Engineer: One arginine on a strand of this target, an AsnC family transcriptional regulator from Paraburkholderia, meets a cluster of acidic side chains on our antibody Fv.

The target sequence is: MTSQDQDPIGAAPSSLTVRAAAGQLRIIPVWQALGQHAAHAKRIRVHCSRKQDFFEMTVTFESVSPTALTDITRRLSAQPWVVAASLHTAPASPPRGDS

The starting antibody is: VH: QVQLVQSGAEVKKPGASVKVSCKGSGYFSRDDDFHWVRQAPGQRLEWIGEIELLYDQTRYNQKFKGRVTLTVDISASTAYMELSSLRSEDTAVYYCARGNIYKNPMGIWGQGTLVTVSS VL: DVVMTQSPLSLPVTPGEPASISCRSSQSFNSIIIGLQLNWYLQKPGQSPQLLIYGASKRASGVPDRFSGSGSGTDFTLKISRVEAEDVGVYYCMQGFIIPLTFGQGTKVEIK

Folding the sequences together gives this model.
């Protein structure tokens, strides 16, 4: 028995994480790379990994297609100051609230 | 979901540990996050850390790293904060706060738990 | 750590009059990005904090429209258009952008 969650809800929530060496995180270029999808950013966190001396920026989106973010993630990964960029997509919602 | 009820006040000696519970009146959702914040007498609010359920990420204020552990038991609708190696400077009211990473930021707070550390 | 500085620290008010509280961030990465996670809380006497404003200017559910927030650059403002007796307490701004999340010192609002 499979619930129907194929419309906008089927665009699973997504998080984009960009890691740079300490002092090299370019927050504004990340924001600009999001383009029109920046308006759908709901949560932003920046933190430093003290042990490894990295800065990470994580942007969490409501209702943005992972496909739209995949290209942005790949473009960010290609920038010389980016150590890593990854896209994390939450699992598709289970059948409605009857779990 | 409207309330968070925390465990009762604790009196501890230096070097001990404390574990504060924070029970929700409704079910937790995977898109909830939980924060812990403390307030020592006469001082500002101080953020301890957060646990984000959707991606199982925990982030700590480095001031407390090594001494604090945040957990959530989803089936029990309860968040926990454990603080070890207590010092007198840890005397404070400890709050849990619940947010939703997409809609409602940290907007629901527990009633607070007074932890007193004295020799 | 990002230091959030509030002014004034003490604000005696007359009921019915406006009040204004400022909050300044020590970091200036981008005012739009910082403002997305700039929140205001009220801690009434003997109570836990309650969310008033999030995203610099959005009122939380159930918060009266006499509360408003604004900001640009590193400077943010909470305004109460007409202070009521129930508005007394300590107001805190908080930045939710850079870990650790940090609060201002608080502004104690009291009826004079």
């Amino acid at each position: 028995m499979t619930s129907q969650d194929q419309d906008p809800i089927g665009a699973a929530p997504s998080s984009l994480t960009v890691r740079a060496a300490a002092g090299q995180l370019r927050i504004i270029p990340v924001w600009q790379a999001l383009g029109q999808h920046a308006a759908h950013a709901k949560r932003i966190r920046v933190h430093c990994s003290r042990k490894q001396d990295f800065f990470e920026m994580t942007v969490t989106f409501e209702s943005v297609s992972p496909t739209a973010l995949t290209d942005i993630t790949r473009r960010l990964s290609a920038q010389p100051w980016v150590v890593a960029a990854s896209l994390h997509t939450a699992p598709a919602s289970p059948p409605r609230g009857d779990s | 979901q409207v309330q968070l009820v925390q465990s009762g006040a604790e009196v501890k000696k230096p070097g001990a540990s404390v574990k504060v519970s924070c029970k929700g009146s409704g079910y937790f959702s995977r898109d909830d996050d939980f924060h812990w914040v403390r307030q020592a007498p006469g001082q500002r609010l101080e953020w301890i850390g957060e646990i984000e359920l959707l991606y199982d990420q925990t982030r700590y204020n480095q001031k407390f790293k090594g001494r604090v552990t945040l957990t959530v038991d989803i089936s029990a609708s309860t968040a926990y904060m454990e603080l070890s190696s207590l010092r007198s400077e840890d005397t404070a009211v400890y709050y849990c706060a619940r947010g939703n990473i997409y809609k409602n930021p940290m907007g629901i707070w527990g009633q607070g738990t007074l932890v007193t550390v004295s020799s | 750590d990002v230091v959030m500085t509030q002014s004034p620290l003490s604000l005696p008010v007359t009921p019915g009059e406006p009040a204004s509280i400022s909050c300044r961030s020590s970091q200036s990465f981008n005012s739009i990005i910082i403002g997305l996670q700039l929140n205001w809380y009220l801690q009434k006497p003997g109570q836990s904090p309650q969310l008033l404003i999030y995203g610099a200017s959005k009122r939380a559910s159930g918060v009266p429209d006499r509360f408003s927030g604004s900001g640009s650059g590193t400077d943010f403002t909470l305004k109460i258009s007409r202070v009521e007796a129930e508005d007394v307490g300590v107001y805190y701004c908080m930045q939710g952008f850079i870990i650790p999340l940090t609060f201002g010192q608080g502004t104690k609002v009291e009826i004079k």

How do they fit together?

Analyst: The structures and binding effects are all computed, and none of these antibodies has been made or assayed. With each chain numbered sequentially, that arginine is target R43, which forms salt bridges with heavy-chain D33, E50 and E52. The light chain covers target I44 to V46 on the same strand, along with the helical I27, I28 and W31.

Engineer: The first step is E to W at heavy-chain position 50, in CDR-H2. The glutamate pairs with both target R43 and R45. What happens?

Analyst: The variant is predicted to bind much more weakly, so the starting design stays as the baseline. No reliable pose emerges, but a bulky, neutral indole probably leaves the arginines crowded and short of a counter-charge.

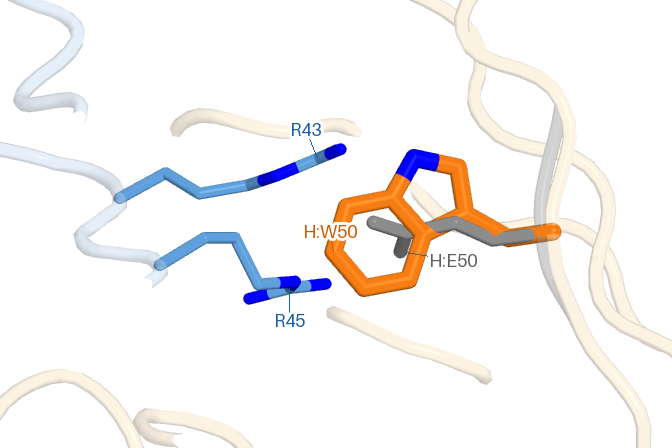
E to W at heavy-chain position 50, overlaid on the earlier pose, with the old side chain gray, the new one orange, and target R43 and R45 blue. Throughout, dashed lines are the polar contacts of just the one model drawn; the description keeps to bonds found in a majority of the models.

Engineer: Light-chain L101, in CDR-L3, rests against target R45. What about L to Y at position 101?

Analyst: That is predicted to be very harmful, and it is dropped. The complex is again too uncertain to read contacts from. The space beside target R45 may suit leucine yet be too tight for a rigid ring.

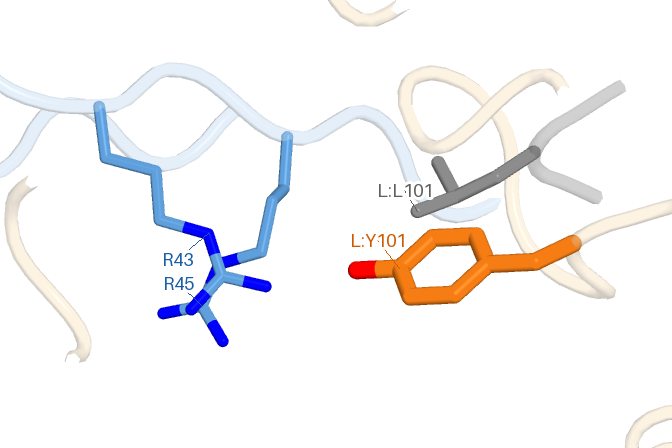
L to Y at light-chain position 101, with target R43 and R45.

Engineer: Heavy-chain Y55, in CDR-H2, hydrogen-bonds to the backbone of target P13 and touches S15, H88 and A90. How does Y to F at position 55 fare?

Analyst: It is predicted to bind much more tightly and becomes the baseline. Phenylalanine gives up the hydrogen bond but lies against target P13, S14, S15, H88 and A90. Elsewhere, heavy-chain R30 gains a hydrogen bond to the target P91 backbone and light-chain I32 reaches target W31, while light-chain Q37 loses its bond to target R45. Removing the hydroxyl plausibly lets the ring settle more snugly.

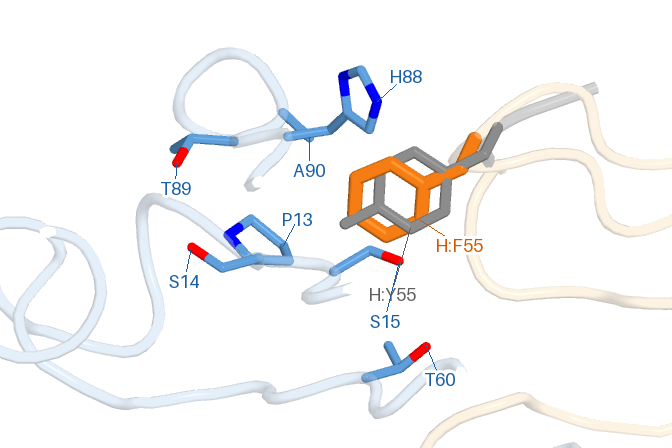
Y to F at heavy-chain position 55, with target P13, S14, S15, H88 and A90.

Engineer: In this baseline, heavy-chain Y102 of CDR-H3 touches target K42 and E62. What does Y to H at position 102 do?

Analyst: The mutation is predicted to be harmless but no real gain, so tyrosine stays. Histidine hydrogen-bonds to target E62 and leaves K42, while heavy-chain R30 loses its bond to target P91 and heavy-chain E50 its salt bridge to target R43. The gains and losses may roughly cancel.

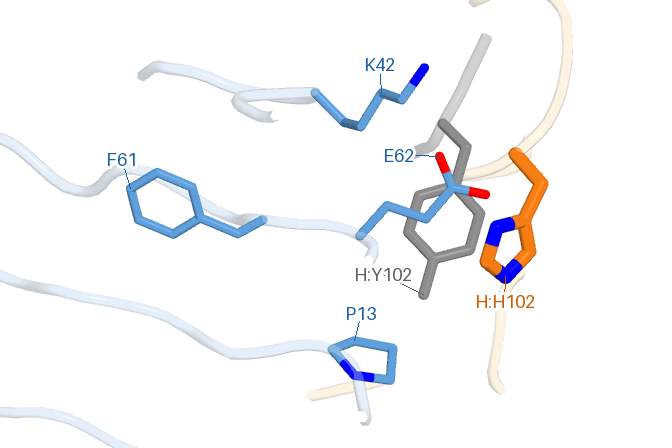
Y to H at heavy-chain position 102, with target P13, K42, F61 and E62.

Engineer: And F to H at heavy-chain position 55, where the phenyl ring spans target P13 to S15, H88 and A90?

Analyst: This variant is predicted to bind far more weakly, and F55 is retained. Histidine touches only target H88, and the salt bridge from heavy-chain E50 to target R43 disappears. A smaller, more polar ring seems unable to cover this patch.

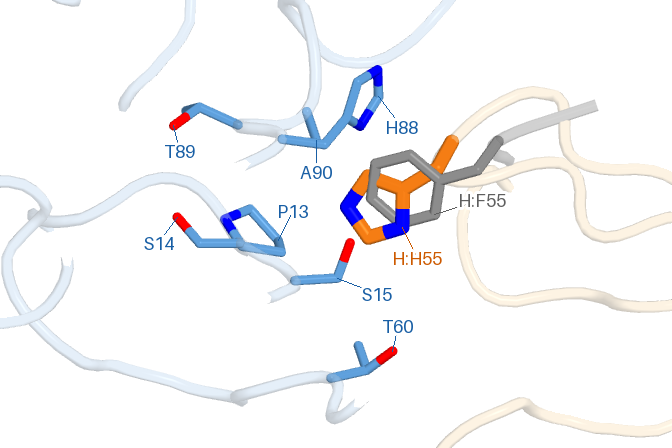
F to H at heavy-chain position 55, with target P13, S14, S15, H88 and A90.

Engineer: Take Y to F at heavy-chain position 102, again replacing the tyrosine that leans on target K42 and E62.

Analyst: That is predicted to be helpful, and it joins heavy-chain F55 in the baseline. The ring keeps both contacts and adds target P13, T60 and F61, while neighbouring heavy-chain I101 also reaches T60. Without a hydroxyl to keep solvated, the ring can probably sit closer against the nonpolar parts of these residues.

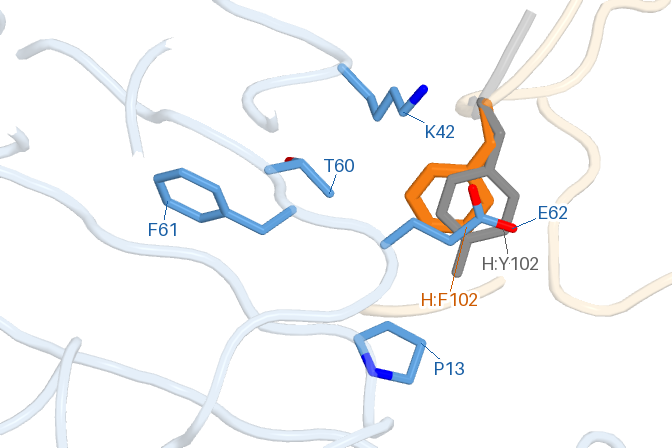
Y to F at heavy-chain position 102, with target P13, K42, T60, F61 and E62.

Engineer: What about F to I at heavy-chain position 55? It puts a branched hydrophobic side chain where the ring meets target P13 to S15, H88 and A90.

Analyst: Isoleucine is predicted to be very harmful and is not kept. It reaches only target A90, and heavy-chain F102 slips away from target T60. Hydrophobicity alone appears insufficient, since the patch seems to need a broad, flat face.

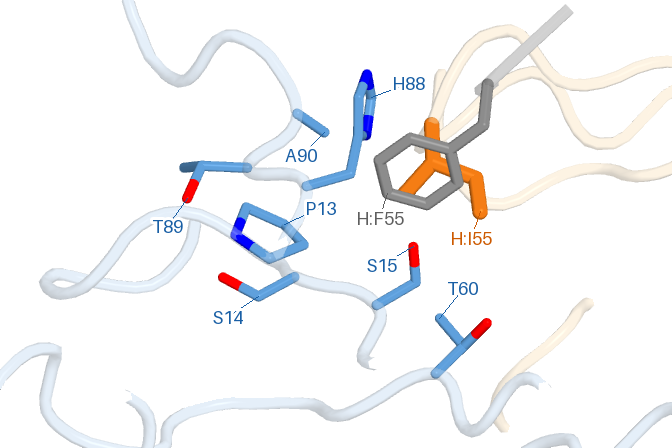
F to I at heavy-chain position 55, with target P13, S15, T60, H88 and A90.

Engineer: Next door in CDR-H2, heavy-chain L54 contacts target P13 and A90. What comes of L to Y at position 54?

Analyst: The antibody is predicted to bind more weakly, so leucine remains. Tyrosine touches target P13 and P91 and makes a backbone-to-backbone hydrogen bond with A92. However, neither it nor heavy-chain F55 now touches target A90, and heavy-chain I101 loses target T60. The larger residue may win its contacts by displacing its neighbours.

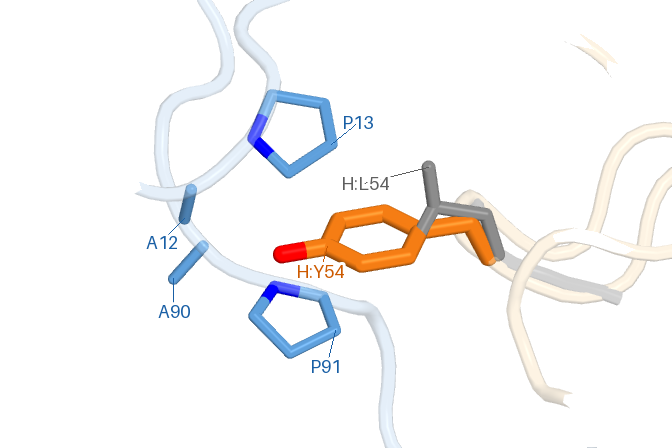
L to Y at heavy-chain position 54, with target A12, P13, A90 and P91.

Engineer: Heavy-chain F102 sits among target P13, K42, T60, F61 and E62. How does F to E at position 102 turn out?

Analyst: It is predicted to be strongly harmful, leaving the baseline as it is. Glutamate keeps only the contact with target E62, placing two negative charges together, and makes no salt bridge with K42. Heavy-chain E50 also parts from target R43. Repulsion and lost packing probably both contribute.

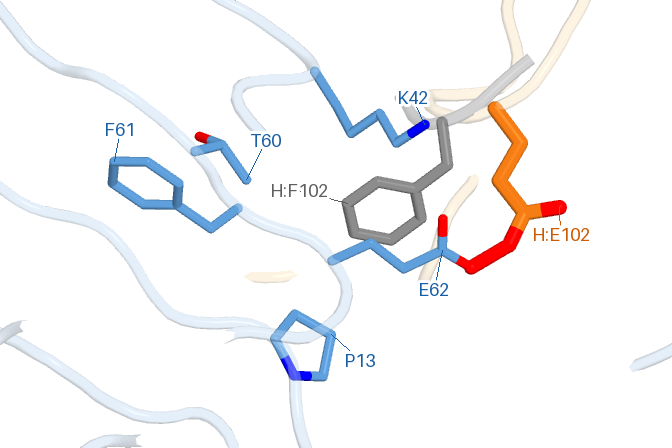
F to E at heavy-chain position 102, with target P13, K42, T60, F61 and E62.

Engineer: Suppose the step is L to F at heavy-chain position 54, where leucine lies against target P13 and A90.

Analyst: That design is predicted to bind more weakly and is set aside. Phenylalanine holds both contacts, but as with tyrosine, heavy-chain F55 loses target A90 and heavy-chain I101 loses target T60. Heavy-chain K65 also approaches the like-charged target K51. The shared losses suggest that ring bulk is the trouble, with or without a hydroxyl.

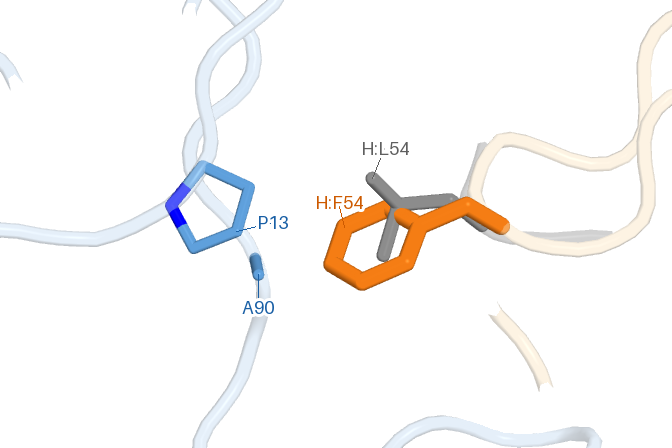
L to F at heavy-chain position 54, with target P13 and A90.

Engineer: In CDR-H3, heavy-chain I101 touches target R43 and T60. What is the effect of I to Y at position 101?

Analyst: With tyrosine, the antibody is predicted to bind much more weakly, so isoleucine stays. Both contacts survive, and a hydrogen bond to target T60 is added, so the contacts do not explain the result. Strain from fitting a large ring beside target R43 is one possibility.

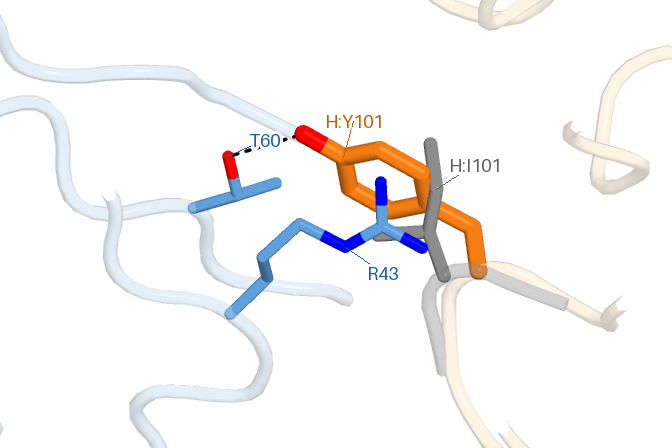
I to Y at heavy-chain position 101, with target R43 and T60.

Engineer: Light-chain Q37, in CDR-L1, rests on target I44 and hydrogen-bonds to its backbone. What about Q to H at position 37?

Analyst: Predicted binding is about the same, and the baseline keeps glutamine. Histidine preserves both interactions and also touches target R43. Either polar side chain seems able to satisfy this stretch of backbone.

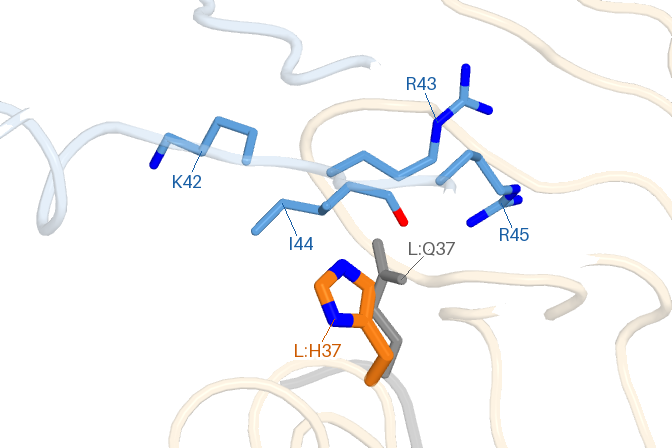
Q to H at light-chain position 37, with target K42, R43, I44 and R45.

Engineer: And I to V at heavy-chain position 101, shortening the side chain that meets target R43 and T60?

Analyst: Valine is predicted to be harmless, though it offers no advantage and is not adopted. It touches the same target residues, which suggests that isoleucine's extra carbon contributes little.

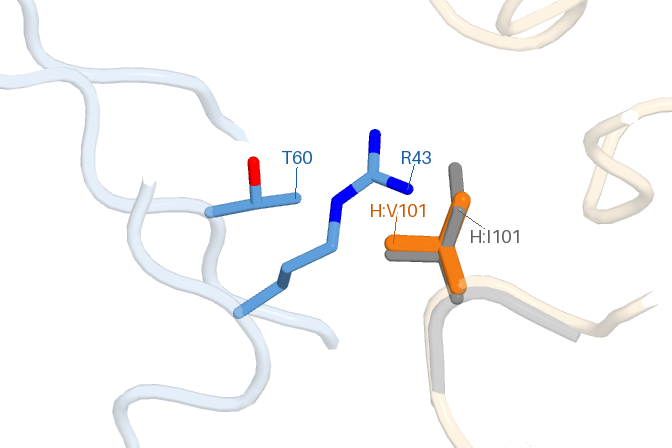
I to V at heavy-chain position 101, with target R43 and T60.

Engineer: What follows from F to S at heavy-chain position 55, over target P13 to S15, H88 and A90?

Analyst: The serine variant is predicted to bind far more weakly and is discarded. Serine makes no lasting contact with the target. It is probably too short to replace the ring's packing or to hydrogen-bond with the target's serines.

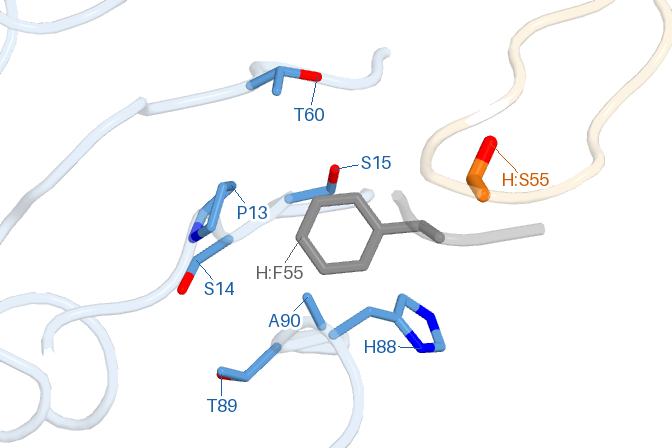
F to S at heavy-chain position 55, with target P13, S14, S15, H88 and A90.

Engineer: Heavy-chain Y27, in CDR-H1, touches G97 near the target's C-terminus. How does Y to N at position 27 do?

Analyst: It is predicted to bind about as tightly, and tyrosine is retained. Asparagine has no consistent partner on the target, so the contact with this probably flexible tail appears to be worth little.

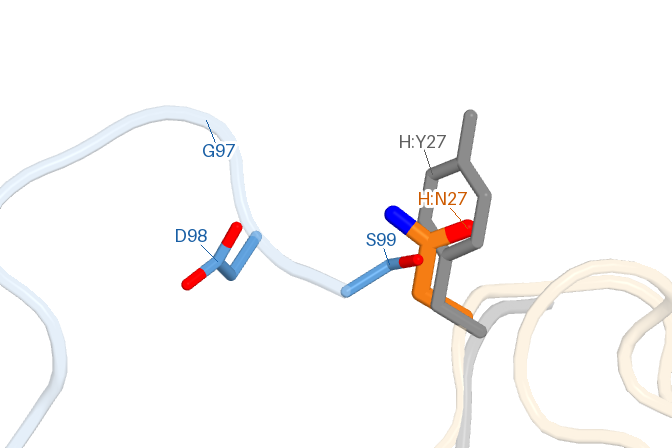
Y to N at heavy-chain position 27, with target G97, D98 and S99.

Engineer: Light-chain G96, in CDR-L3, hydrogen-bonds through its backbone to target R45. What does G to L at position 96 change?

Analyst: The mutation is predicted to be harmless, with no clear benefit, and is not carried forward. The backbone bond persists, and light-chain Q37 regains its hydrogen bond to target R45. Leucine is probably tolerated because this position works through its main chain.

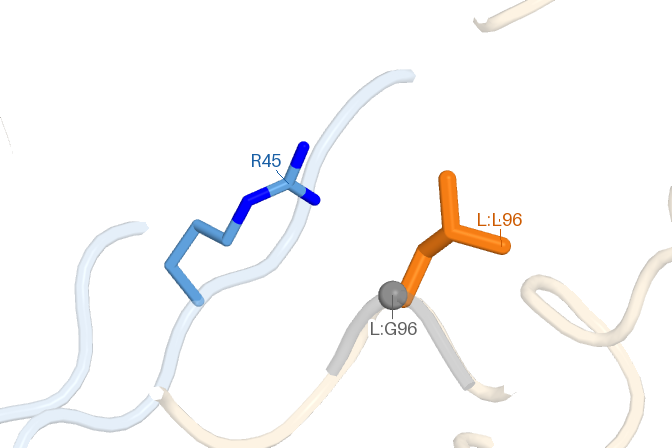
G to L at light-chain position 96, with target R45.

Engineer: Which design comes out best overall?

Analyst: It is the one carrying Y to F at heavy-chain positions 55 and 102. Its interface is modelled with confidence, and it is predicted to bind much more tightly than the starting antibody.

Its sequence is: VH: QVQLVQSGAEVKKPGASVKVSCKGSGYFSRDDDFHWVRQAPGQRLEWIGEIELLFDQTRYNQKFKGRVTLTVDISASTAYMELSSLRSEDTAVYYCARGNIFKNPMGIWGQGTLVTVSS VL: DVVMTQSPLSLPVTPGEPASISCRSSQSFNSIIIGLQLNWYLQKPGQSPQLLIYGASKRASGVPDRFSGSGSGTDFTLKISRVEAEDVGVYYCMQGFIIPLTFGQGTKVEIK

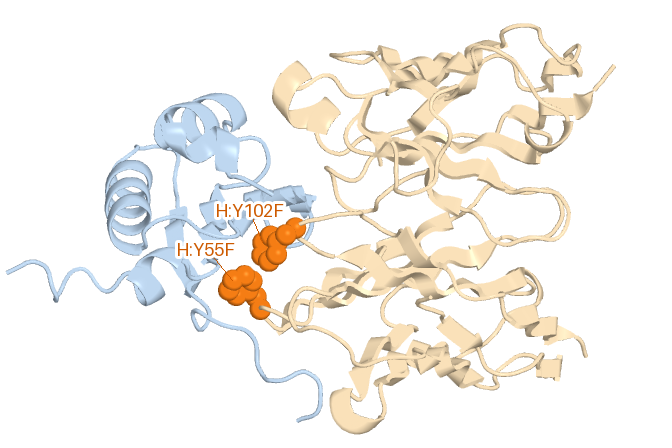
The whole final complex, with the target pale blue, the antibody pale orange, and heavy-chain F55 and F102 as orange spheres.

Engineer: So what does this target want from a binder?

Analyst: The predictions favor phenylalanine on two patches that share target P13. Heavy-chain F55 covers target S14, S15, H88 and A90, where tyrosine, histidine, isoleucine and serine all fare much worse. Heavy-chain F102 covers target K42 and T60 to E62, where tyrosine and histidine serve less well and a negative charge should be avoided.

Around target R43 and R45, they favor keeping the acidic cluster of heavy-chain D33, E50 and E52, although only E50 is varied here, and only to tryptophan. Aliphatic side chains suit heavy-chain positions 54 and 101 and light-chain position 101, where every aromatic replacement tried is predicted to be harmful.

The light chain completes the modelled interface with a hydrogen-bonding side chain at position 37 for target I44. Its unvaried F97 and I99 make backbone bonds to target V46, and its hydrophobic CDR-L1 residues lie on target I27 and W31. Overall, the predictions favor nonpolar rings on the two patches, acids facing the arginines, and no added rings close beside them.